Tuning a nanobody against a bacterial CopG family regulator

The starting design was a nanobody of 119 residues, seated against a largely helical face of a bacterial CopG family transcriptional regulator. All structures and outcomes here were computed, so they are plausible forecasts that no experiment has checked.

Target sequence: MATTTKRTRFSRRLPDHVTDELVNVLSESKVFGFNDLFERVFENLKVRNAVSGGEEMLRLRAYEKLQNLVTRGLVEKLGKEYKGTARVKEASSEYAAAQEEAAS

Starting nanobody: QVQLVESGGGLVQAGGTLKLSCAASGSISDFGILAWYRQAPGKQRELVASIFEDGGTSYADSVKGRFTISKDNAENTLYLRMNSLKPEDTAVYYCKAILFGSDGTKGYWGQGTQVTVSS

Structure prediction before any mutation:
């Protein structure tokens, strides 16, 4: 059976750093409340100089992206907490590979 | 379909206080995000404050310490208490609600209420 490959139409500087960091943090196979999850994502984005706009807008965007990941089946919602599935780890590996390629 | 109706706007002198209300026609307990936005003449609409499903809140820097967002799930009402008002706070204030469901994300806007702060 042929594997369907998603094509990225944009450059390797894709703008969705928020989703990428959500995926990265959630790949740890831990359960997170949203506030703790956001603090981890925010710190990671600051380290990478990838913060744009104010923290309040970023928090709103992160929550919206997180709900999208839940709808897509990458993240499991357990009451008001969240846990990444095996599928989120695959997405995290793709992001890490793309970052290494851009750096070389 | 959810309807949102703002009230509590008006004319107030600088340094004054107003409390805005946003009444929803349905339960607000299921909304993932409830927020207040504002739009001053000639400016783009901007986020003022948000309250999340878990009770967490967030504020724009320009209003931190002066404005308080809150909600009452039993009354299906979102609030914005505005203290120490400045002429720069003059704007139409809008309530927004976002529902995240299996059918996708749905956003609802109120019609807005005018706040005018005179010097």
């Amino acid at each position: 059976m042929a594997t369907t490959t998603k094509r990225t139409r944009f450059s390797r500087r894709l703008p969705d750093h928020v989703t990428d960091e959500l995926v990265n943090v959630l790949s740890e196979s831990k359960v997170f409340g949203f506030n703790d999850l956001f603090e981890r994502v925010f710190e990671n984005l600051k380290v990478r100089n990838a913060v744009s706009g104010g923290e309040e807008m970023l928090r709103l965007r992160a929550y919206e992206k997180l709900q999208n990941l839940v709808t897509r089946g990458l993240v499991e919602k357990l009451g008001k907490e969240y846990k990444g599935t095996a599928r989120v780890k695959e997405a995290s590996s793709e992001y890490a590979a793309a970052q290494e390629e851009a750096a070389s | 379909q959810v309807q949102l109706v703002e009230s509590g706007g008006g004319l107030v002198q600088a340094g004054g206080t107003l409390k805005l209300s946003c009444a929803a026609s349905g339960s607000i307990s299921d909304f993932g995000i409830l927020a207040w936005y504002r739009q001053a003449p000639g400016k783009q609409r901007e986020l003022v404050a948000s309250i999340f499903e878990d009770g967490g809140t967030s504020y724009a820097d320009s209003v931190k310490g002066r404005f308080t967002i809150s909600k009452d799930n039993a009354e299906n009402t979102l609030y914005l208490r505005m203290n120490s008002l400045k002429p720069e706070d003059t704007a139409v204030y809008y309530c927004k609600a976002i529902l995240f469901g299996s059918d996708g994300t749905k956003g609802y806007w109120g019609q807005g209420t005018q706040v005018t702060v005179s010097s």

Numbering runs sequentially along each chain, without an antibody scheme. The nanobody's three binding loops gathered around the target's Y63. I33 in CDR1 lay against target L60, Y63 and E64, F52 in CDR2 against R59, L60 and Y63, and F100 in CDR3 against Y63, E64 and Q67. The nanobody's E53 hydrogen-bonded to target Y63 and formed a salt bridge with K77. From the framework, L47 rested on target E56, M57 and L60, while D61 sat near the like charge of E56. Each trial altered the baseline, meaning the best design up to that point.

Trial 1 made the swap G56S in CDR2, where the glycine had no lasting contact with the target. The variant was predicted to bind more tightly and became the baseline. The serine only grazed target F34 and N35, so part of the gain may have come from steadying the loop, since serine allows fewer backbone shapes than glycine.

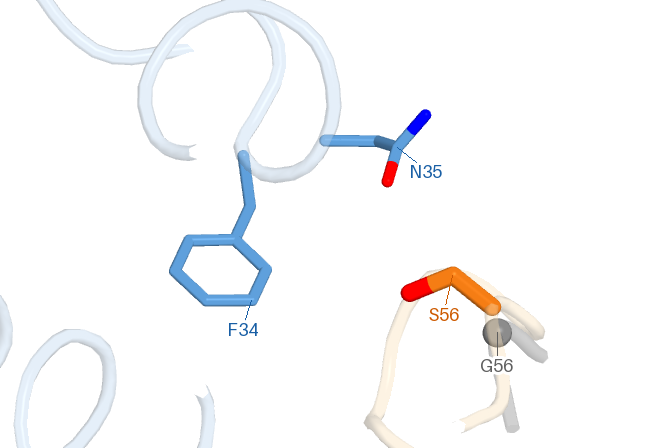
G56S beside target F34 and N35, with the old side chain gray, the new one orange and target residues blue. In every panel, a dashed line is a polar contact in that particular model; the text goes by what most predictions agree on, which may be fewer bonds.

Trial 2 tried F52E, replacing a ring that now nestled among target F34, R59, L60 and Y63. Predicted binding was far weaker, and the model found no convincing placement for the nanobody. Glutamate probably could not replace the ring's broad, greasy surface, even with the target's positive R59 nearby.

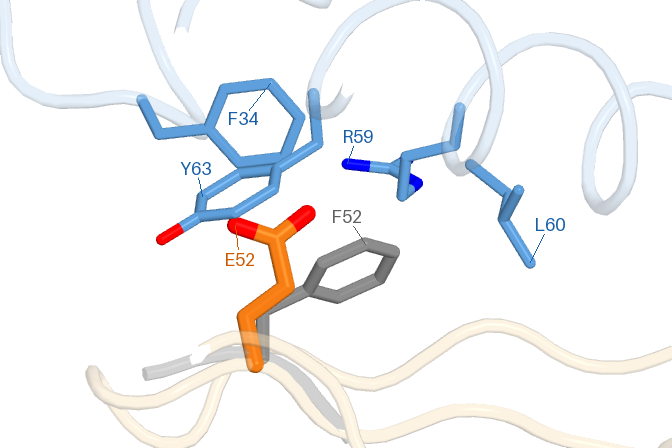
F52E laid onto the earlier design's pose, with target F34, R59, L60 and Y63.

In trial 3, E53D shortened the CDR2 acid that reached target Y63 and K77. This design was inferior by the score. Aspartate kept the hydrogen bond to Y63 but lost the salt bridge, perhaps for lack of reach in this setting. The nanobody's D54 gained contacts with target Y63 and Y82, while its S58 came away from target E56.

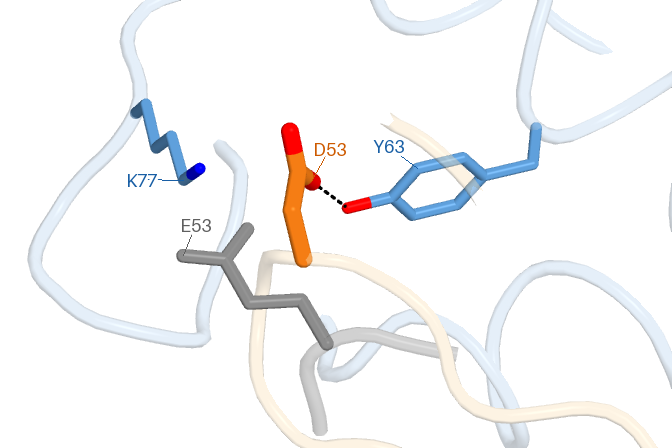
E53D with target Y63 and K77.

Trial 4 exchanged the ring lying against target F34, R59, L60 and Y63 for methionine, F52M. The result was expected to be a much weaker binder, and it had no reliable pose. Methionine is hydrophobic but flexible, which suggested that this site needed a flat, rigid ring as well as a nonpolar surface.

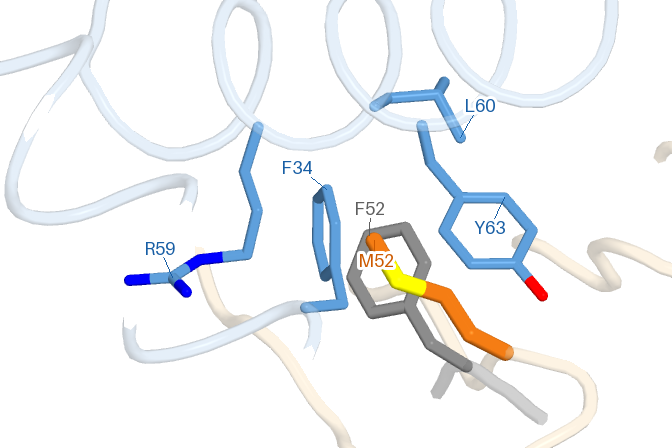
F52M with target F34, R59, L60 and Y63.

Trial 5 introduced G32D at a CDR1 glycine that just brushed target Y63. Predicted binding was essentially unchanged, and the swap was not kept. The aspartate did rest against Y63, but the cost of partly shielding a charge from water may have offset that contact.

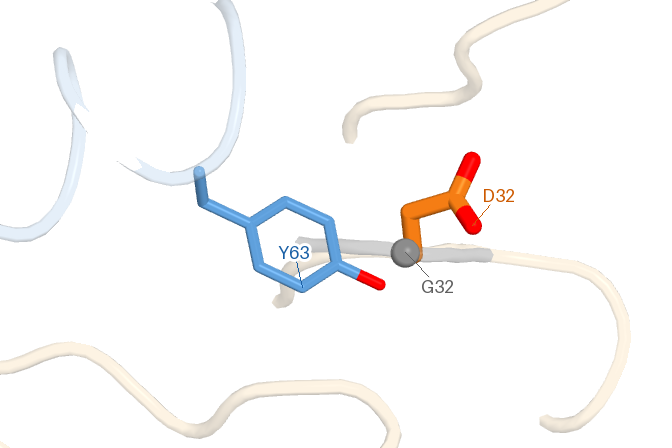
G32D with target Y63.

Trial 6 tested Y59N in CDR2, where the tyrosine made only glancing contact with target E56. By the score the two designs were about level, so the baseline stood. Asparagine touched E56 just as lightly, suggesting that this ring contributed little to the interface.

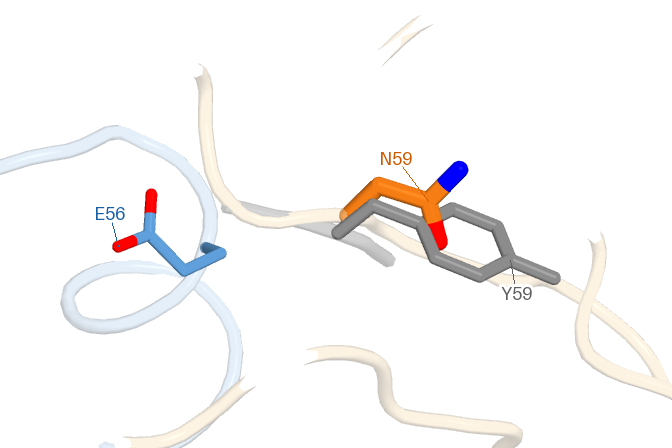
Y59N with target E56.

Trial 7 enlarged a CDR2 serine that sat against target E56, through S58M. The variant was predicted to bind far more weakly. Methionine reached target R59 and L60 as well as E56, but the extra contact may have reflected crowding in a space suited to a small residue.

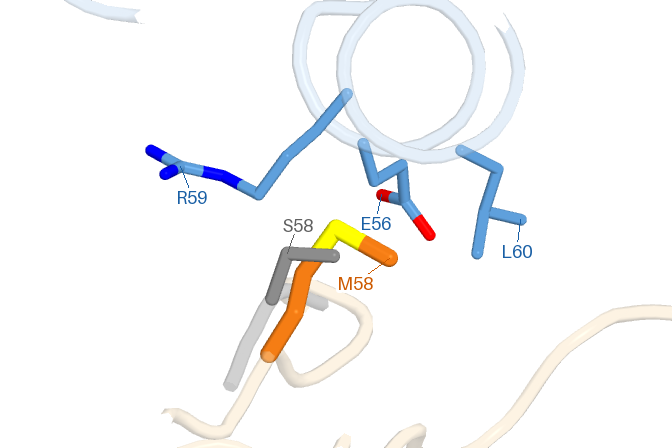
S58M with target E56, R59 and L60.

In trial 8, D54V replaced a CDR2 aspartate that skimmed target F34, N35 and K80. A much weaker binder was expected, and no dependable pose emerged. Such light contacts hardly explained the loss. Aspartate often supports tight turns, so a branched, nonpolar valine may have disturbed the loop's shape.

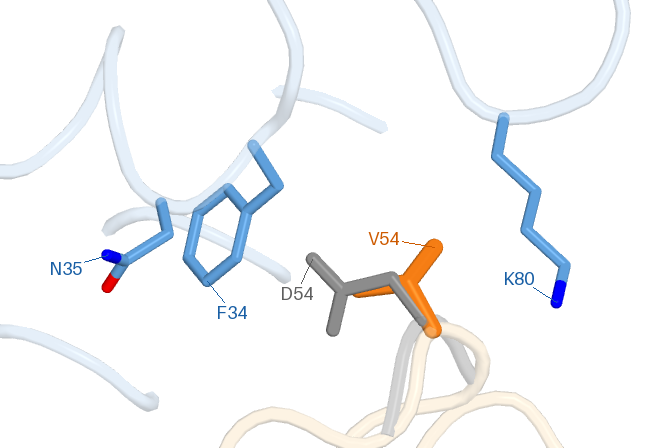
D54V laid onto the earlier design's pose, with target F34, N35 and K80.

Trial 9 put tryptophan in place of the serine beside target E56, S58W. It was greatly inferior by the score. The ring met target E56 and R59, and the nanobody's T105 gained a hydrogen bond to target E64, but its L47 lost contact with target M57. As with methionine, bulk here seemed to interfere with how the surfaces met.

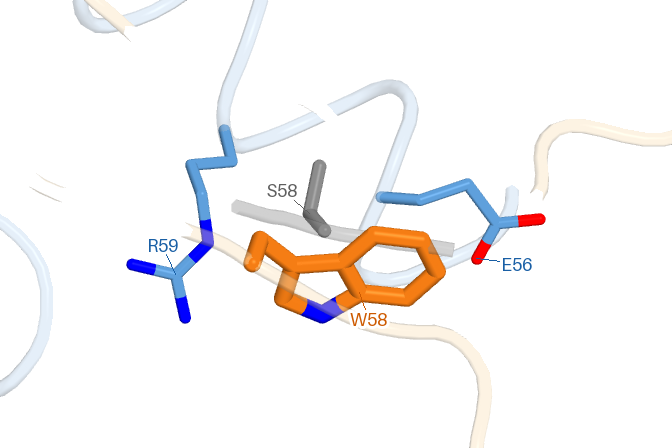
S58W with target E56 and R59.

Trial 10 trimmed a methyl group with I33V, at the CDR1 position then lying on target L60 and Y63. This variant was expected to be a stronger binder and was carried forward. Valine touched the same residues, so the contacts did not explain the gain, though the smaller side chain may have fitted more comfortably.

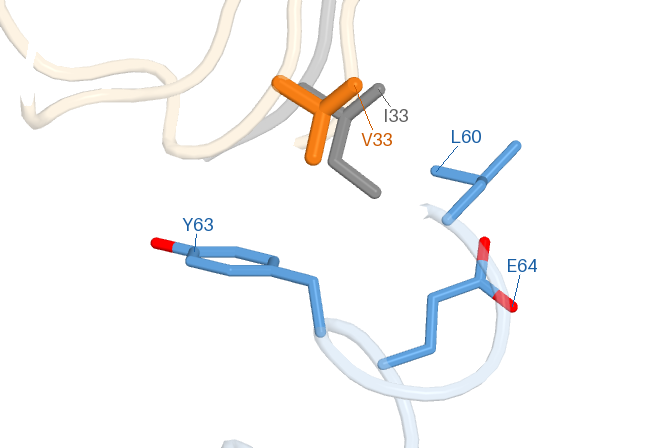
I33V with target L60, Y63 and E64.

Trial 11 combined F52Y, E53D and T105Q. The nanobody's F52 lay among target F34, R59, L60 and Y63. Its E53 leaned on and hydrogen-bonded to target Y63, paired with K77 and made a backbone hydrogen bond to K80, while T105 in CDR3 had no stable contact. Together the swaps were predicted to bind more tightly, and all three entered the baseline.

Y52 preserved the ring's packing and added a hydrogen bond to the backbone of target L60. The longer Q105 reached target E64, lying against it and hydrogen-bonding to it. D53 retained all the glutamate's interactions, including the salt bridge it had lost in trial 3, so the effect of a swap could evidently depend on its surroundings. The gain could not be assigned to any one of the three.

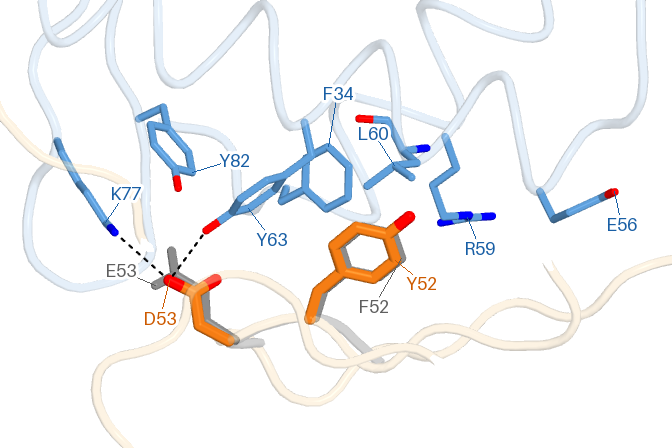
F52Y and E53D with target F34, E56, R59, L60, Y63, K77 and Y82.

Trial 12 made G101T in CDR3, where the glycine scarcely met target T71. The variant was expected to bind about as well as the baseline and was set aside. Threonine remained equally peripheral, apparently adding nothing useful.

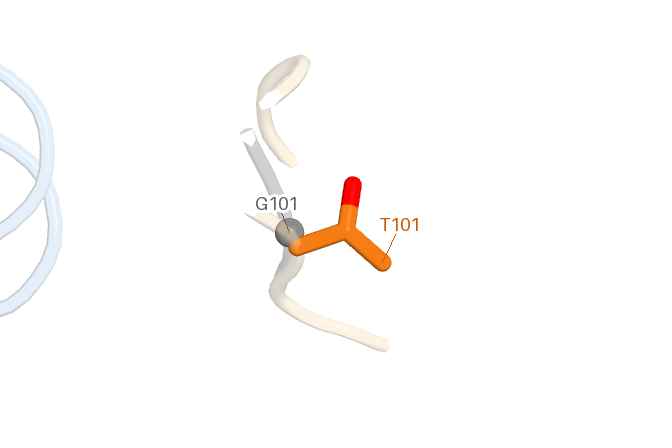
G101T, with no target residue close enough to be drawn.

Trial 13 applied K106F to a CDR3 lysine with no persistent target contact. Predicted binding became much weaker. Phenylalanine made no steady contact either, yet the interface shifted. The nanobody's V33 left target Y63, its Y52 lost the bond to the L60 backbone, and its D53 lost the bridge to K77, although its D54 gained contacts with target Y63 and Y82. The effect was presumably indirect, perhaps through the shape of CDR3.

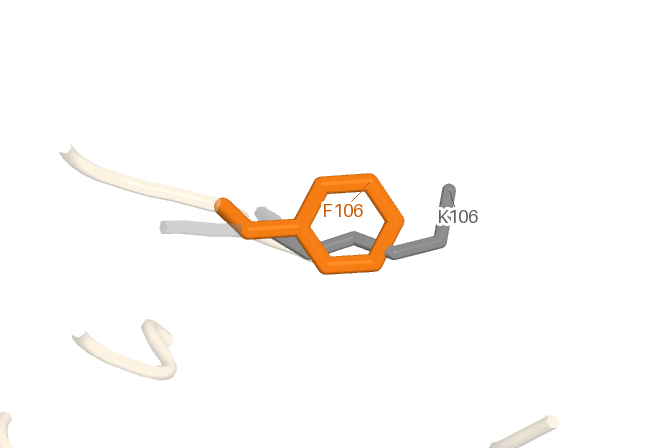
K106F, with the old binder laid onto the new pose and no target residue close enough to be drawn.

In trial 14, S102L replaced a CDR3 serine at the fringe of target T71. The score hardly distinguished the variant from the baseline, which was retained. Leucine also only brushed T71 and seemed to find no pocket to fill.

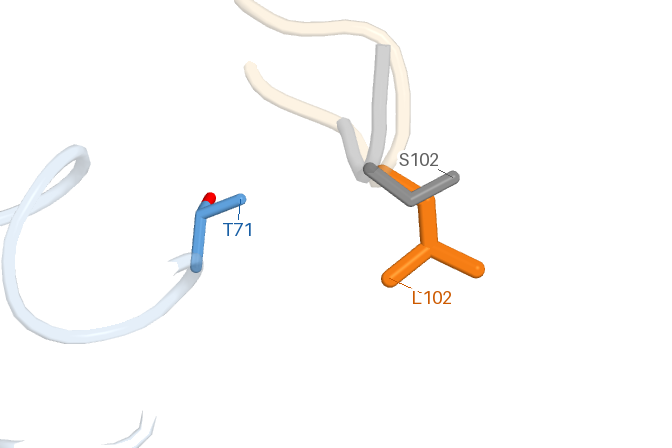
S102L with target T71.

Trial 15 tested S56L, at the CDR2 serine that by now rested on target N35. The variant was predicted to bind more weakly. Leucine spread across target F34, N35 and R59, and the nanobody's D54 and G101 picked up target K80 and T71, respectively. However, its D53 no longer lay against target Y63, its D54 lost a hydrogen bond to the N35 backbone, and its S58 left E56. Serine seemed large enough to help here, whereas leucine probably displaced its neighbors.

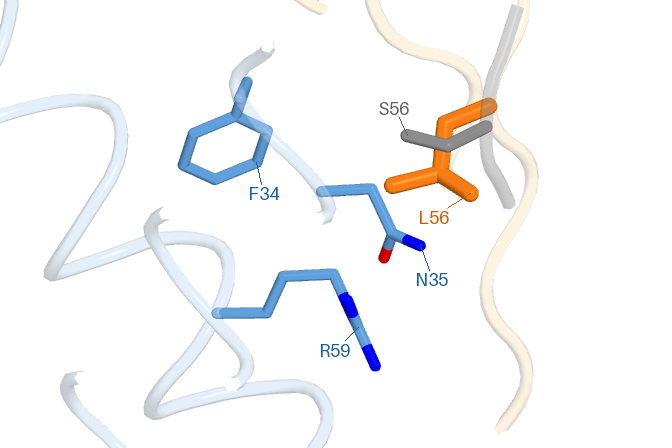
S56L with target F34, N35 and R59.

Trial 16 made Y52R, replacing the tyrosine that sat among target F34, R59, L60 and Y63 and bonded to the L60 backbone. This design was far inferior by the score and could not be placed with confidence. Arginine removed the aromatic ring, as glutamate and methionine had, and may also have been repelled by target R59.

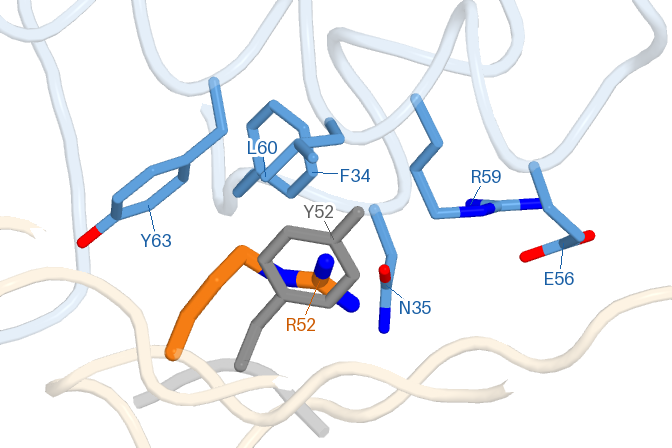
Y52R with target F34, N35, E56, R59, L60 and Y63.

Trial 17 joined G55D and S58A in CDR2 with D103L in CDR3. Of the old residues, only S58 had a steady contact, with target E56. Predicted binding stayed about the same, and none of the swaps was adopted. Alanine still lay against E56, the other two new residues stayed clear, and the nanobody's D54 settled against target F34. This was consistent with small size mattering more than the hydroxyl at position 58, although the swaps could have masked one another.

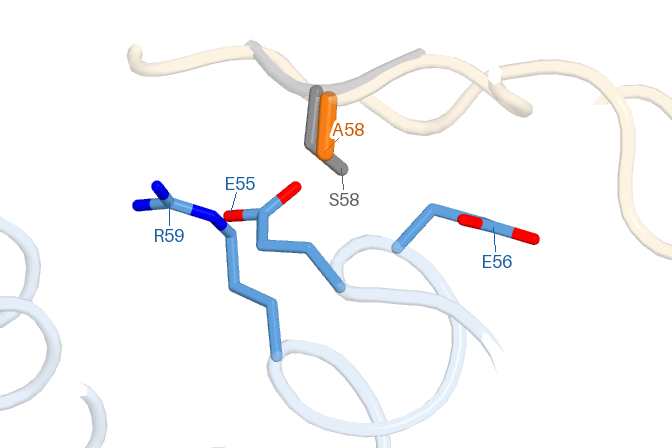
S58A with target E55, E56 and R59.

Trial 18 brought together G32Y, D53K and D54L. The nanobody's G32 grazed target Y63, its D53 engaged Y63, K77 and K80, and its D54 hydrogen-bonded to the backbone of target N35. The combination was expected to be a far weaker binder and yielded no trustworthy pose. Lysine facing target K77, a nonpolar residue at position 54 and added bulk at position 32 were all possible causes that this trial could not separate.

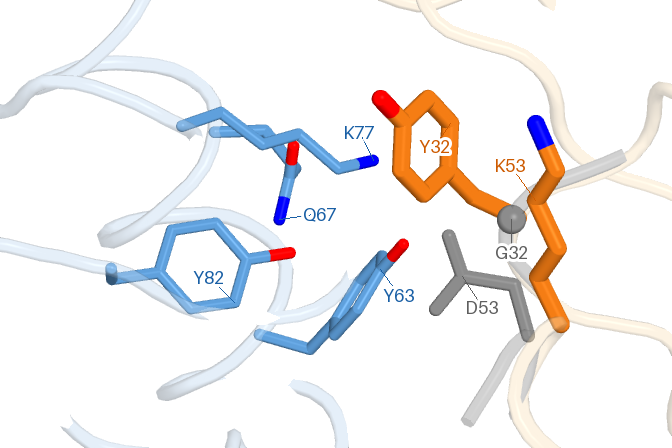
D53K and G32Y laid onto the earlier design's pose, with target Y63, Q67, K77 and Y82.

Trial 19 tested G55D alone, at the CDR2 glycine with no regular target contact. It was about equal by the score and was not kept. The aspartate likewise found no partner and probably faced solvent.

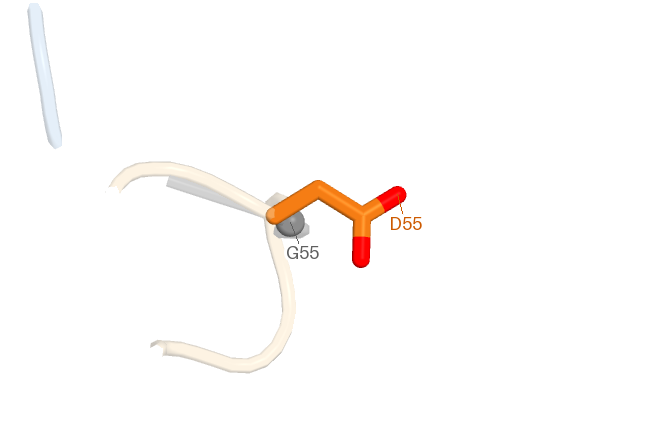
G55D, with no target residue close enough to be drawn.

The best design overall was the one from trial 11, carrying I33V, F52Y, E53D, G56S and T105Q. It was predicted to bind far more tightly than the starting nanobody, with a confidently modelled interface. Its framework contributed too, with L47 on target E56, M57 and L60, A60 against target E56, and K64 in a salt bridge with target E55.

Final nanobody: QVQLVESGGGLVQAGGTLKLSCAASGSISDFGVLAWYRQAPGKQRELVASIYDDGSTSYADSVKGRFTISKDNAENTLYLRMNSLKPEDTAVYYCKAILFGSDGQKGYWGQGTQVTVSS

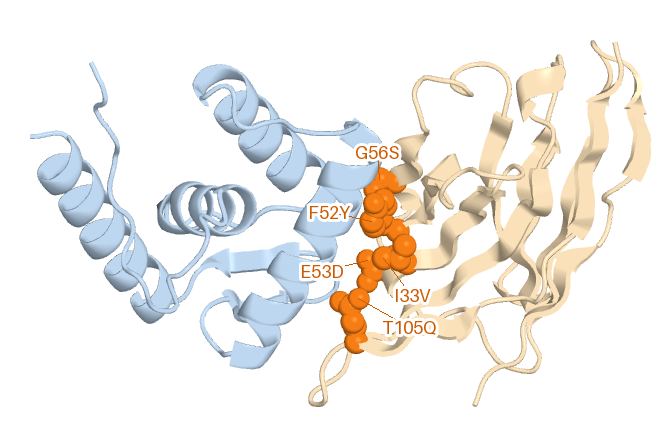
The whole final complex, with the target pale blue, the nanobody pale orange and side chains that differ from the start as orange spheres.

For this target, the predictions favored nonpolar cover over the helical patch around L60 and Y63. The nanobody supplied it with an aromatic ring at position 52 and a compact valine at 33, flanked by L47 and F100, which were never varied. Polar partners ringed that core: an acid at nanobody position 53 for target Y63 and K77, aspartate at 54 and serine at 56 for target N35, and glutamine at 105 for target E64, though the glutamine was only tested alongside other swaps.

The predictions argued against losing the ring at nanobody position 52, adding bulk at 56 or 58, making 54 nonpolar, or replacing K106 with phenylalanine despite its lack of direct contact. The single swaps tried at nanobody positions 32, 55, 59, 101 and 102 made little difference. Overall, the model favored modest changes that preserved the fit of CDR2 over larger side chains that merely touched more of the target.